# Mutating a nanobody against a Leptospira histidine kinase

The target is a histidine kinase from Leptospira, possibly a single domain of it.

Target sequence: MRPALRSGQTTGESNDVLRESQNRLRAVALLHEILYESKDLSLISFELYVKKLTDALFQIYQVNREKVSLELNIQEGKVKAEIGMNLALIINELITNSLKHGLANSESGSIRVHFTKENDILILEVSDSGNGLPEESIRKRNPSSLGLSLVESLAKQIGGKINFINQEGACVQLRFPVSA

Starting nanobody, numbered sequentially rather than by an antibody scheme: DVQLVESGGGLVQAGGSLRVSCAASGRISSNLLIGWFRQAPGKEREFVAAISWALNILYYADSVKGRFTISRDSAKNTVYLQMNSLKPEDTAVYYCAAYDENDDNSYNYESDYGYWGQGTQVTVSS

Modelled complex:
Amino acid sequence: MRPALRSGQTTGESNDVLRESQNRLRAVALLHEILYESKDLSLISFELYVKKLTDALFQIYQVNREKVSLELNIQEGKVKAEIGMNLALIINELITNSLKHGLANSESGSIRVHFTKENDILILEVSDSGNGLPEESIRKRNPSSLGLSLVESLAKQIGGKINFINQEGACVQLRFPVSA
Amino acid sequence: DVQLVESGGGLVQAGGSLRVSCAASGRISSNLLIGWFRQAPGKEREFVAAISWALNILYYADSVKGRFTISRDSAKNTVYLQMNSLKPEDTAVYYCAAYDENDDNSYNYESDYGYWGQGTQVTVSS
Repeated sequence: MRPALRSGQTTGESNDVLRESQNRLRAVALLHEILYESKDLSLISFELYVKKLTDALFQIYQVNREKVSLELNIQEGKVKAEIGMNLALIINELITNSLKHGLANSESGSIRVHFTKENDILILEVSDSGNGLPEESIRKRNPSSLGLSLVESLAKQIGGKINFINQEGACVQLRFPVSA
Repeated sequence: DVQLVESGGGLVQAGGSLRVSCAASGRISSNLLIGWFRQAPGKEREFVAAISWALNILYYADSVKGRFTISRDSAKNTVYLQMNSLKPEDTAVYYCAAYDENDDNSYNYESDYGYWGQGTQVTVSS
């Protein structure tokens, strides 16, 4: 009976595209919500944003919080609102990649989000304990990895540079100027 | 109320490992944050590590990052601190502490913690 009323027979690629688009909209909506509740509409509490975004993504991907940890080290807690959308979308893509690809075949693991400042350069690092990035994504962009292409484009808009590093899992480092 | 009981302290040689435990009992809320602080003789108590009970979010002081690992076993209501590559400077009384997390609290501010254990001694010999 349900098949005639469902439009939800979709391929895996179609489901991924829809979910990724919904996640991006939610990431922007969450940013707006935090800004609206802020007493200083020009600054974003980055730690609060990462906590709320990660909570939402963990729910969407049905993450077992008994086995998957999030390590936070947010030394620079406020960022300018004008770069907030770029950072929000970048973080959303990076955490999503860790959940979908880095930790996909593991029941346990970790995601680390470190945000530090060296002189006038902000350094955002998102890493996981998973299988790492495909070598193709590191040497040349793979068209099927549209999320990483988006991350590079968003980083460029704020004057930043992205490094993709495989350590005991994937590690993506964004460096950008404070005055972006 | 939450009651916290530490265990697992002892004497260990430099370079060695030790695990301390914090058993939590009473009313354990979903927004509880449990942390470890330590106090060396003659020094102020300092933050070591913390874990968000429900969300499994981990925090570490810079001085222990890479050497210490905090974890939890929700079935046993217990938080563990695995301490590796121990140094004489790690010698201290280690306290388990907790508070109910909200947006205004900070995990590394001792004054935000409302519940405290009695402490367990960790001694690292050279």

All structures and changes in binding described here are computed predictions, not laboratory measurements.

## Round 1. Tyr59 to His

Carrying Tyr59 to His, the binder forms an interaction with the target that is predicted to be far weaker than that of the starting design. Tyr59, in the binder's CDR2 loop, rests against Leu72 on a strand of the target. With histidine, the binder can no longer be placed reliably, so its new contacts are unknown. A smaller, more polar ring is probably a poorer partner for leucine. The starting sequence remains the working design.

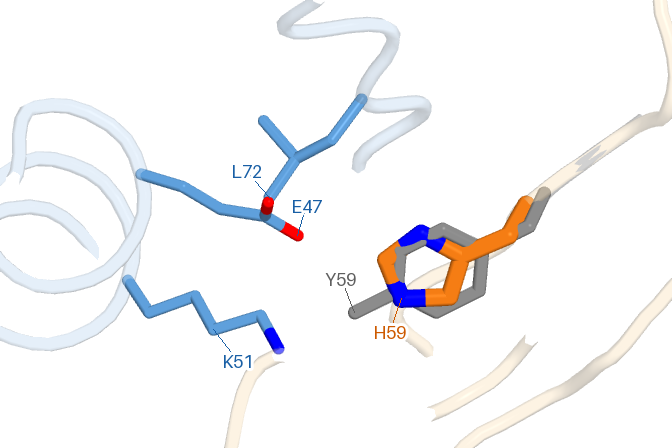
Tyr59 to His near target Glu47, Lys51 and Leu72, with the old side chain in gray, the new one in orange and target residues in blue. Only one of the repeated predictions is pictured each time, with dashes for its possible hydrogen bonds; the text counts only contacts that most of the models share.

## Round 2. Leu58 to Ile

With Leu58 to Ile, the binder is now predicted to bind the target far less readily. Leu58 of CDR2 forms backbone hydrogen bonds with target Leu70 and Leu72, as neighbouring strands do in a sheet, while its side chain lies against Ser69 and Glu71. The variant yields no dependable complex. Isoleucine is the same size as leucine but branches next to the backbone, which suggests that shape matters here. Leu58 stays.

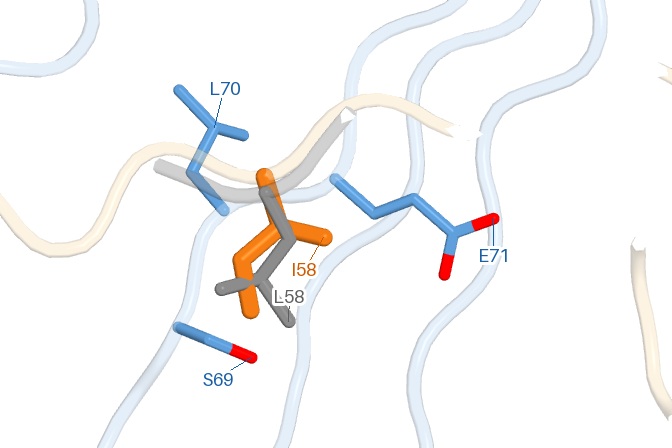
Leu58 to Ile beside target Ser69, Leu70 and Glu71.

## Round 3. Leu55 to Trp

Checked in silico, Leu55 to Trp looks like a large downgrade. The binder's Leu55, also in CDR2, leans on Arg65 in a target loop. With tryptophan the binding mode becomes uncertain, perhaps because the broad, rigid indole does not fit where leucine does. The mutation is dropped.

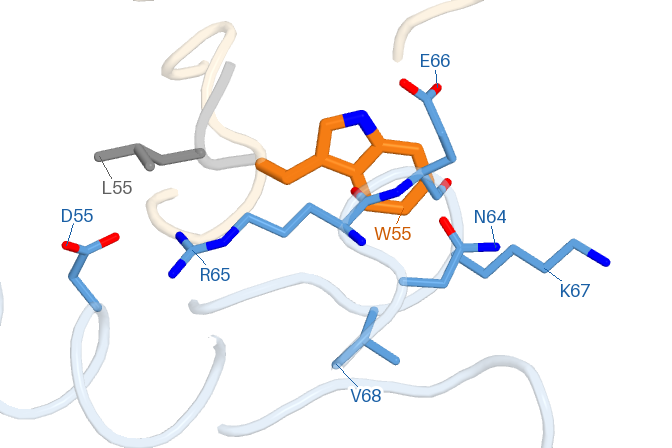
Leu55 to Trp, overlaid on the earlier design's pose, with target Asp55 and Asn64 through Val68.

## Round 4. Leu55 to Tyr

Given Leu55 to Tyr, binding is expected to be greatly diminished. Leucine's contact with target Arg65 again gives way to a complex too uncertain to interpret. Two aromatic residues now fare alike, which points to a site ill suited to bulky rings. The working design is unchanged.

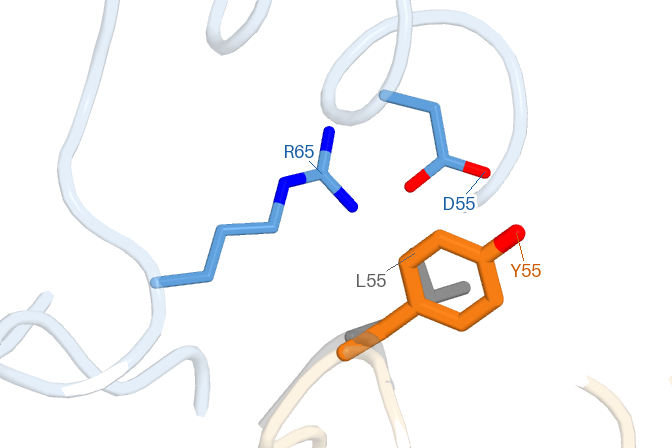
Leu55 to Tyr near target Asp55 and Arg65.

## Round 5. Asn105 to Ser and Asp112 to Glu

If the binder undergoes Asn105 to Ser and Asp112 to Glu, its complex with the target is predicted to form more readily. Both positions lie in CDR3, and neither touches the target consistently before or after the change. Their contacts therefore do not explain the gain, and neither mutation can be credited alone. Both enter the working design.

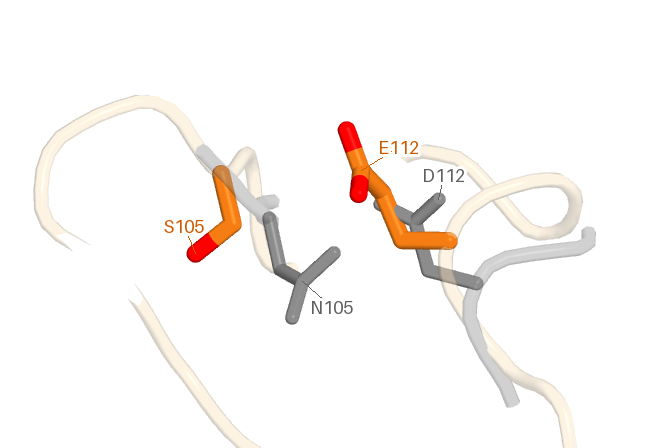
Asn105 to Ser and Asp112 to Glu, with no target residue near enough to be drawn.

## Round 6. Ala54 to Pro and Leu58 to Phe

Carrying Ala54 to Pro and Leu58 to Phe, the binder has a far weaker predicted interaction than the working design. In CDR2, Ala54 only grazes target Arg65, whereas Leu58 pairs with the target strand and covers Ser69 and Glu71. No trustworthy arrangement emerges for the variant. Proline may distort the loop, or the phenyl ring may crowd the strand, but the two effects cannot be separated. Neither mutation is kept.

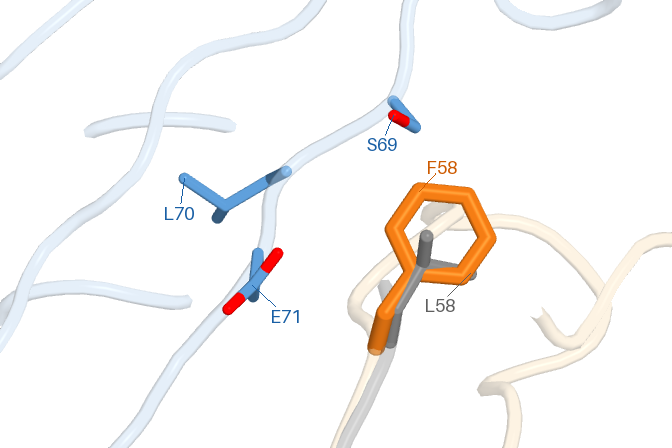
Leu58 to Phe, overlaid on the earlier design's pose, with target Ser69, Leu70 and Glu71.

## Round 7. Asn56 to Gln and Tyr59 to Val

With Asn56 to Gln and Tyr59 to Val, the binder is expected to bind far less readily. Asn56 of CDR2 hydrogen bonds to the backbone of target Arg65 and Val68, touches Ser69, and pairs its own backbone with that of Leu70. The variant has no well-defined position on the target. Glutamine's extra methylene could push the amide out of register, and valine may fall short of target Leu72. Either could account for the loss, and both are discarded.

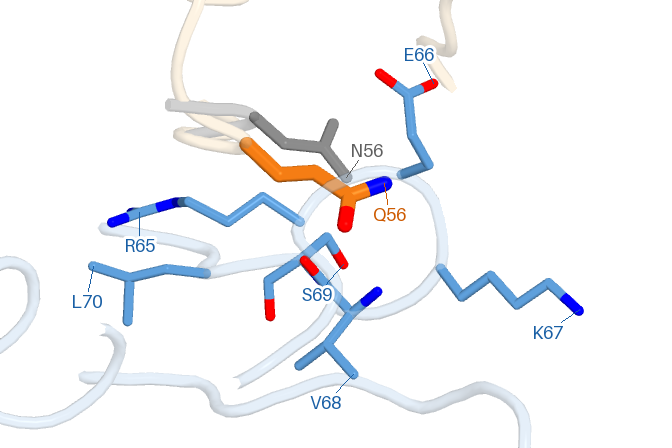
Asn56 to Gln, overlaid on the earlier design's pose, with target Arg65 through Leu70.

## Round 8. Asn56 to Phe

Checked in silico, Asn56 to Phe looks like a severe downgrade. Phenylalanine has no side-chain group to replace asparagine's hydrogen bonds to the backbone of target Arg65 and Val68, and the modelled complex becomes unreliable. Lost polar bonds and added bulk are both plausible causes. Asn56 is retained.

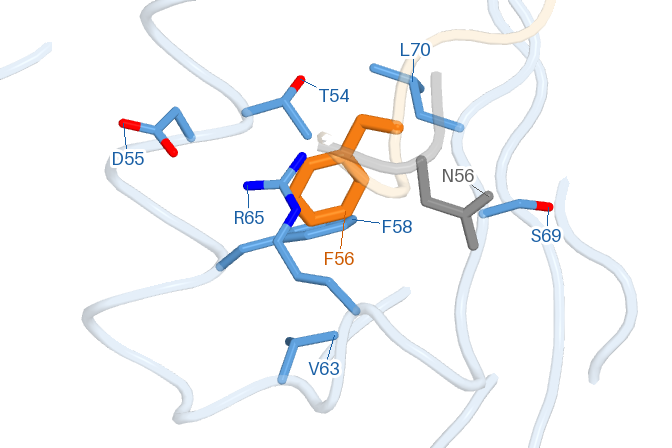
Asn56 to Phe, overlaid on the earlier design's pose, among target residues including Phe58, Arg65, Ser69 and Leu70.

## Round 9. Tyr59 to Ile and Asp103 to Ala

Given Tyr59 to Ile and Asp103 to Ala, predicted binding is sharply diminished. In the working design, Asp103 of CDR3 sits against target Leu48 and forms a salt bridge with Lys52, although it also lies near the like charge of Glu37. Alanine removes both the attraction and the possible repulsion, while isoleucine replaces the ring that meets target Leu72. The variant cannot be positioned with confidence, and the loss cannot be assigned to one mutation. Both are dropped.

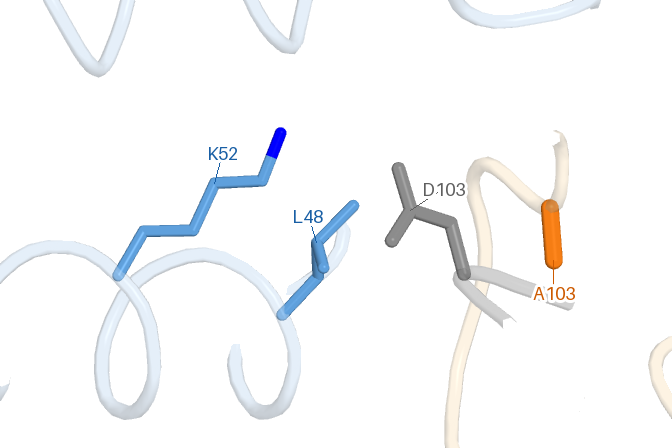
Asp103 to Ala beside target Leu48 and Lys52.

## Round 10. Tyr59 to Gln

If the binder undergoes Tyr59 to Gln, its complex is predicted to form far less readily. Tyrosine's packing against target Leu72 is given up, and no credible binding mode takes its place. Histidine and glutamine each fare badly alone, as do valine and isoleucine alongside other mutations, so a large aromatic surface seems to be preferred. Tyr59 stays.

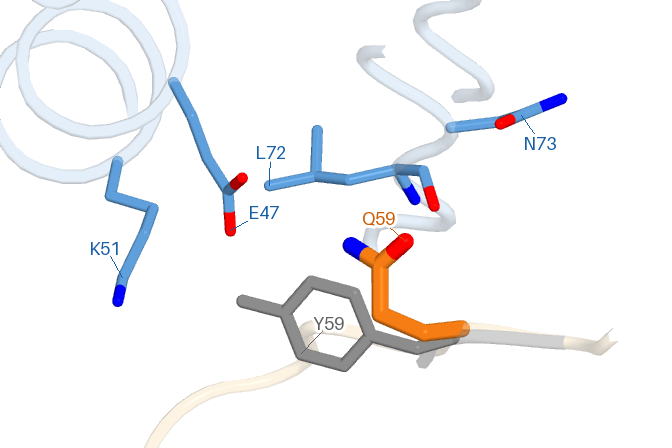
Tyr59 to Gln, overlaid on the earlier design's pose, with target Glu47, Lys51, Leu72 and Asn73.

## Round 11. Ile57 to Val

Carrying Ile57 to Val, the binder forms a weaker modelled interaction than the working design. At this CDR2 position, both side chains touch target Leu70 and Leu72, but valine is one carbon smaller and probably fills the hydrophobic space less fully. Elsewhere, binder Asp62 gains a hydrogen bond to target Asn73, and binder Lys65 leaves Asn73 to pack against and hydrogen bond with target His114. These additions apparently do not compensate, and Ile57 is kept.

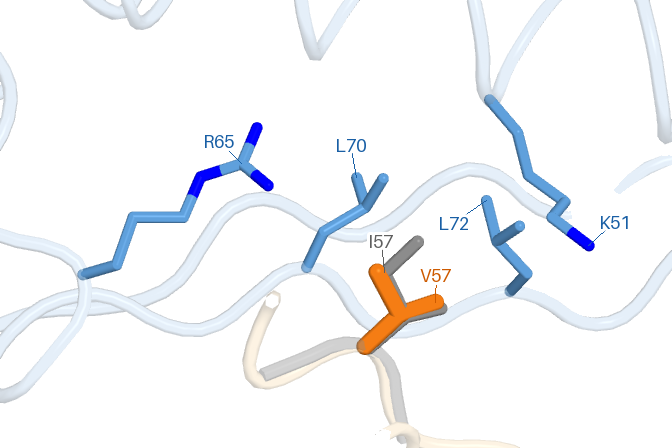
Ile57 to Val with target Lys51, Arg65, Leu70 and Leu72.

## Round 12. Tyr107 to Arg

With Tyr107 to Arg, the binder is now predicted to bind more readily. Tyr107 of CDR3 only brushes Glu47 on a target helix, whereas arginine forms a salt bridge with it. The new charge pair likely outweighs the accompanying losses: binder Lys65 no longer touches target Asn73, and binder Asp103 gives up its salt bridge with target Lys52. Arg107 joins the working design.

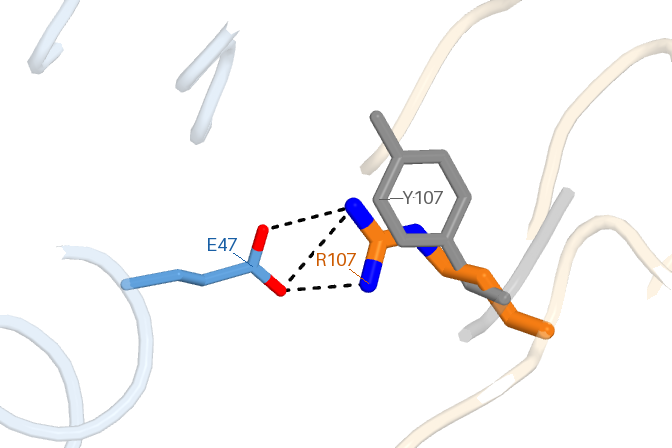
Tyr107 to Arg beside target Glu47.

## Round 13. Leu58 to Lys

Checked in silico, Leu58 to Lys looks like a downgrade. Lysine preserves the backbone hydrogen bonds to target Leu70 and Leu72 and still touches Ser69. However, it loses the packing against Glu71 and forms no salt bridge with it, despite the opposite charge. Taken with the isoleucine result, this suggests that leucine's particular nonpolar shape suits the strand surface. Leu58 remains.

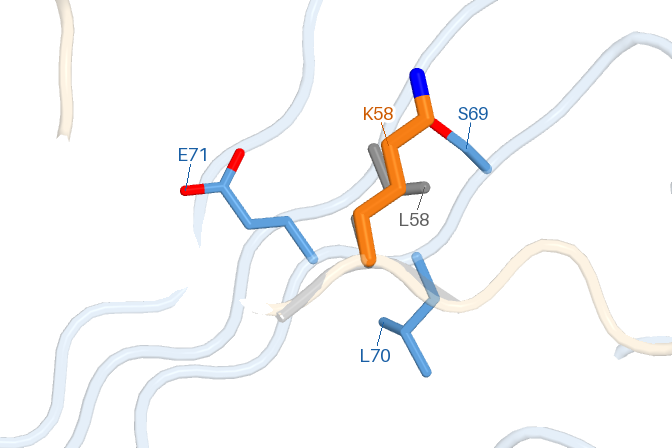
Leu58 to Lys beside target Ser69, Leu70 and Glu71.

## Round 14. Leu55 to Lys

Given Leu55 to Lys, binding is expected to improve. Like leucine in the working design, lysine lies against target Arg65 and makes a backbone hydrogen bond to it. It also reaches the target's Asp55, adding packing and a salt bridge, and the bridge between binder Asp103 and target Lys52 returns. A slender, flexible chain with a charged tip seems to fit where aromatic rings do not. Lys55 is carried forward.

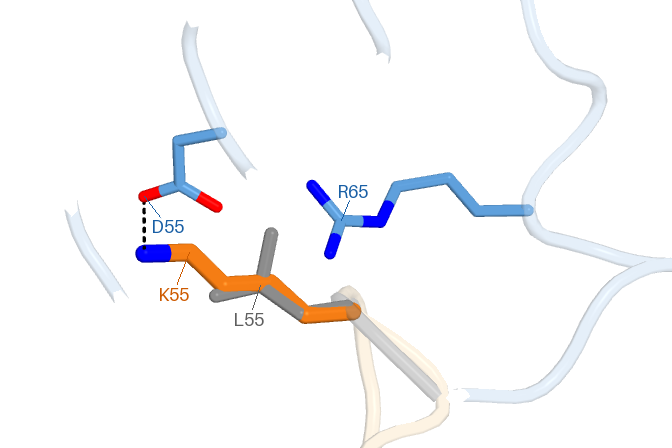
Leu55 to Lys with target Asp55 and Arg65.

## Round 15. Arg107 to Gly

If the binder undergoes Arg107 to Gly, its complex is predicted to form less readily. Glycine makes no lasting contact with the target, so the salt bridge to Glu47 disappears. Target Lys51 also trades its salt bridge with binder Glu101 for hydrogen bonds to the backbone of binder Asp103 and Ser105. The result supports a role for the arginine's charge, although a more flexible CDR3 could also contribute. Arg107 is retained.

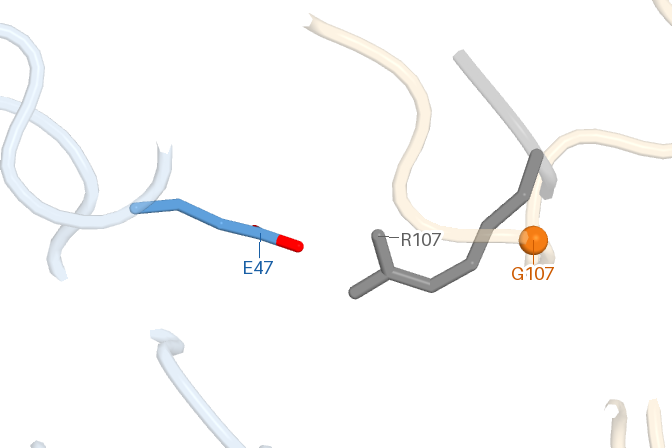
Arg107 to Gly near target Glu47.

## What the target wants from a binder

The best design is the one from round 14, carrying Leu55 to Lys, Asn105 to Ser, Tyr107 to Arg and Asp112 to Glu. Its predicted binding is far better than that of the starting nanobody, and its interface is modelled with confidence.

Final sequence: DVQLVESGGGLVQAGGSLRVSCAASGRISSNLLIGWFRQAPGKEREFVAAISWAKNILYYADSVKGRFTISRDSAKNTVYLQMNSLKPEDTAVYYCAAYDENDDSSRNYESEYGYWGQGTQVTVSS

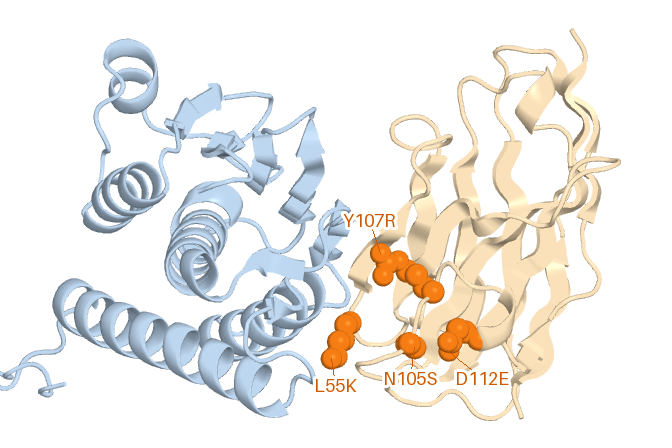
The final complex, with the target in pale blue, the binder in pale orange and the side chains that differ from the start as orange spheres.

The predictions favor a CDR2 that pairs backbone to backbone with the target strand at Leu70 and Leu72. Within it, they prefer the short amide of Asn56 for hydrogen bonds to the target backbone, the full hydrophobic bulk of Ile57, the shape of Leu58 and the aromatic ring of Tyr59.

Around this core, they favor long, positive side chains facing acidic residues on the target helix: binder Lys55 with target Asp55, and binder Arg107 with target Glu47. Binder Glu101 and Asp103 pair with target Lys51 and Lys52. From the framework, Tyr60 meets target Glu71, Asp62 meets Gln75, and Arg72 and Ser74 meet Glu66, though none of these supporting residues is tested alone.

The predictions argue against aromatic rings at binder positions 55 and 56, a shorter side chain at 57, isoleucine or lysine at 58, smaller polar residues at 59 and glycine at 107. They favor leaving Asn56 through Tyr59 intact and adding complementary charges around them.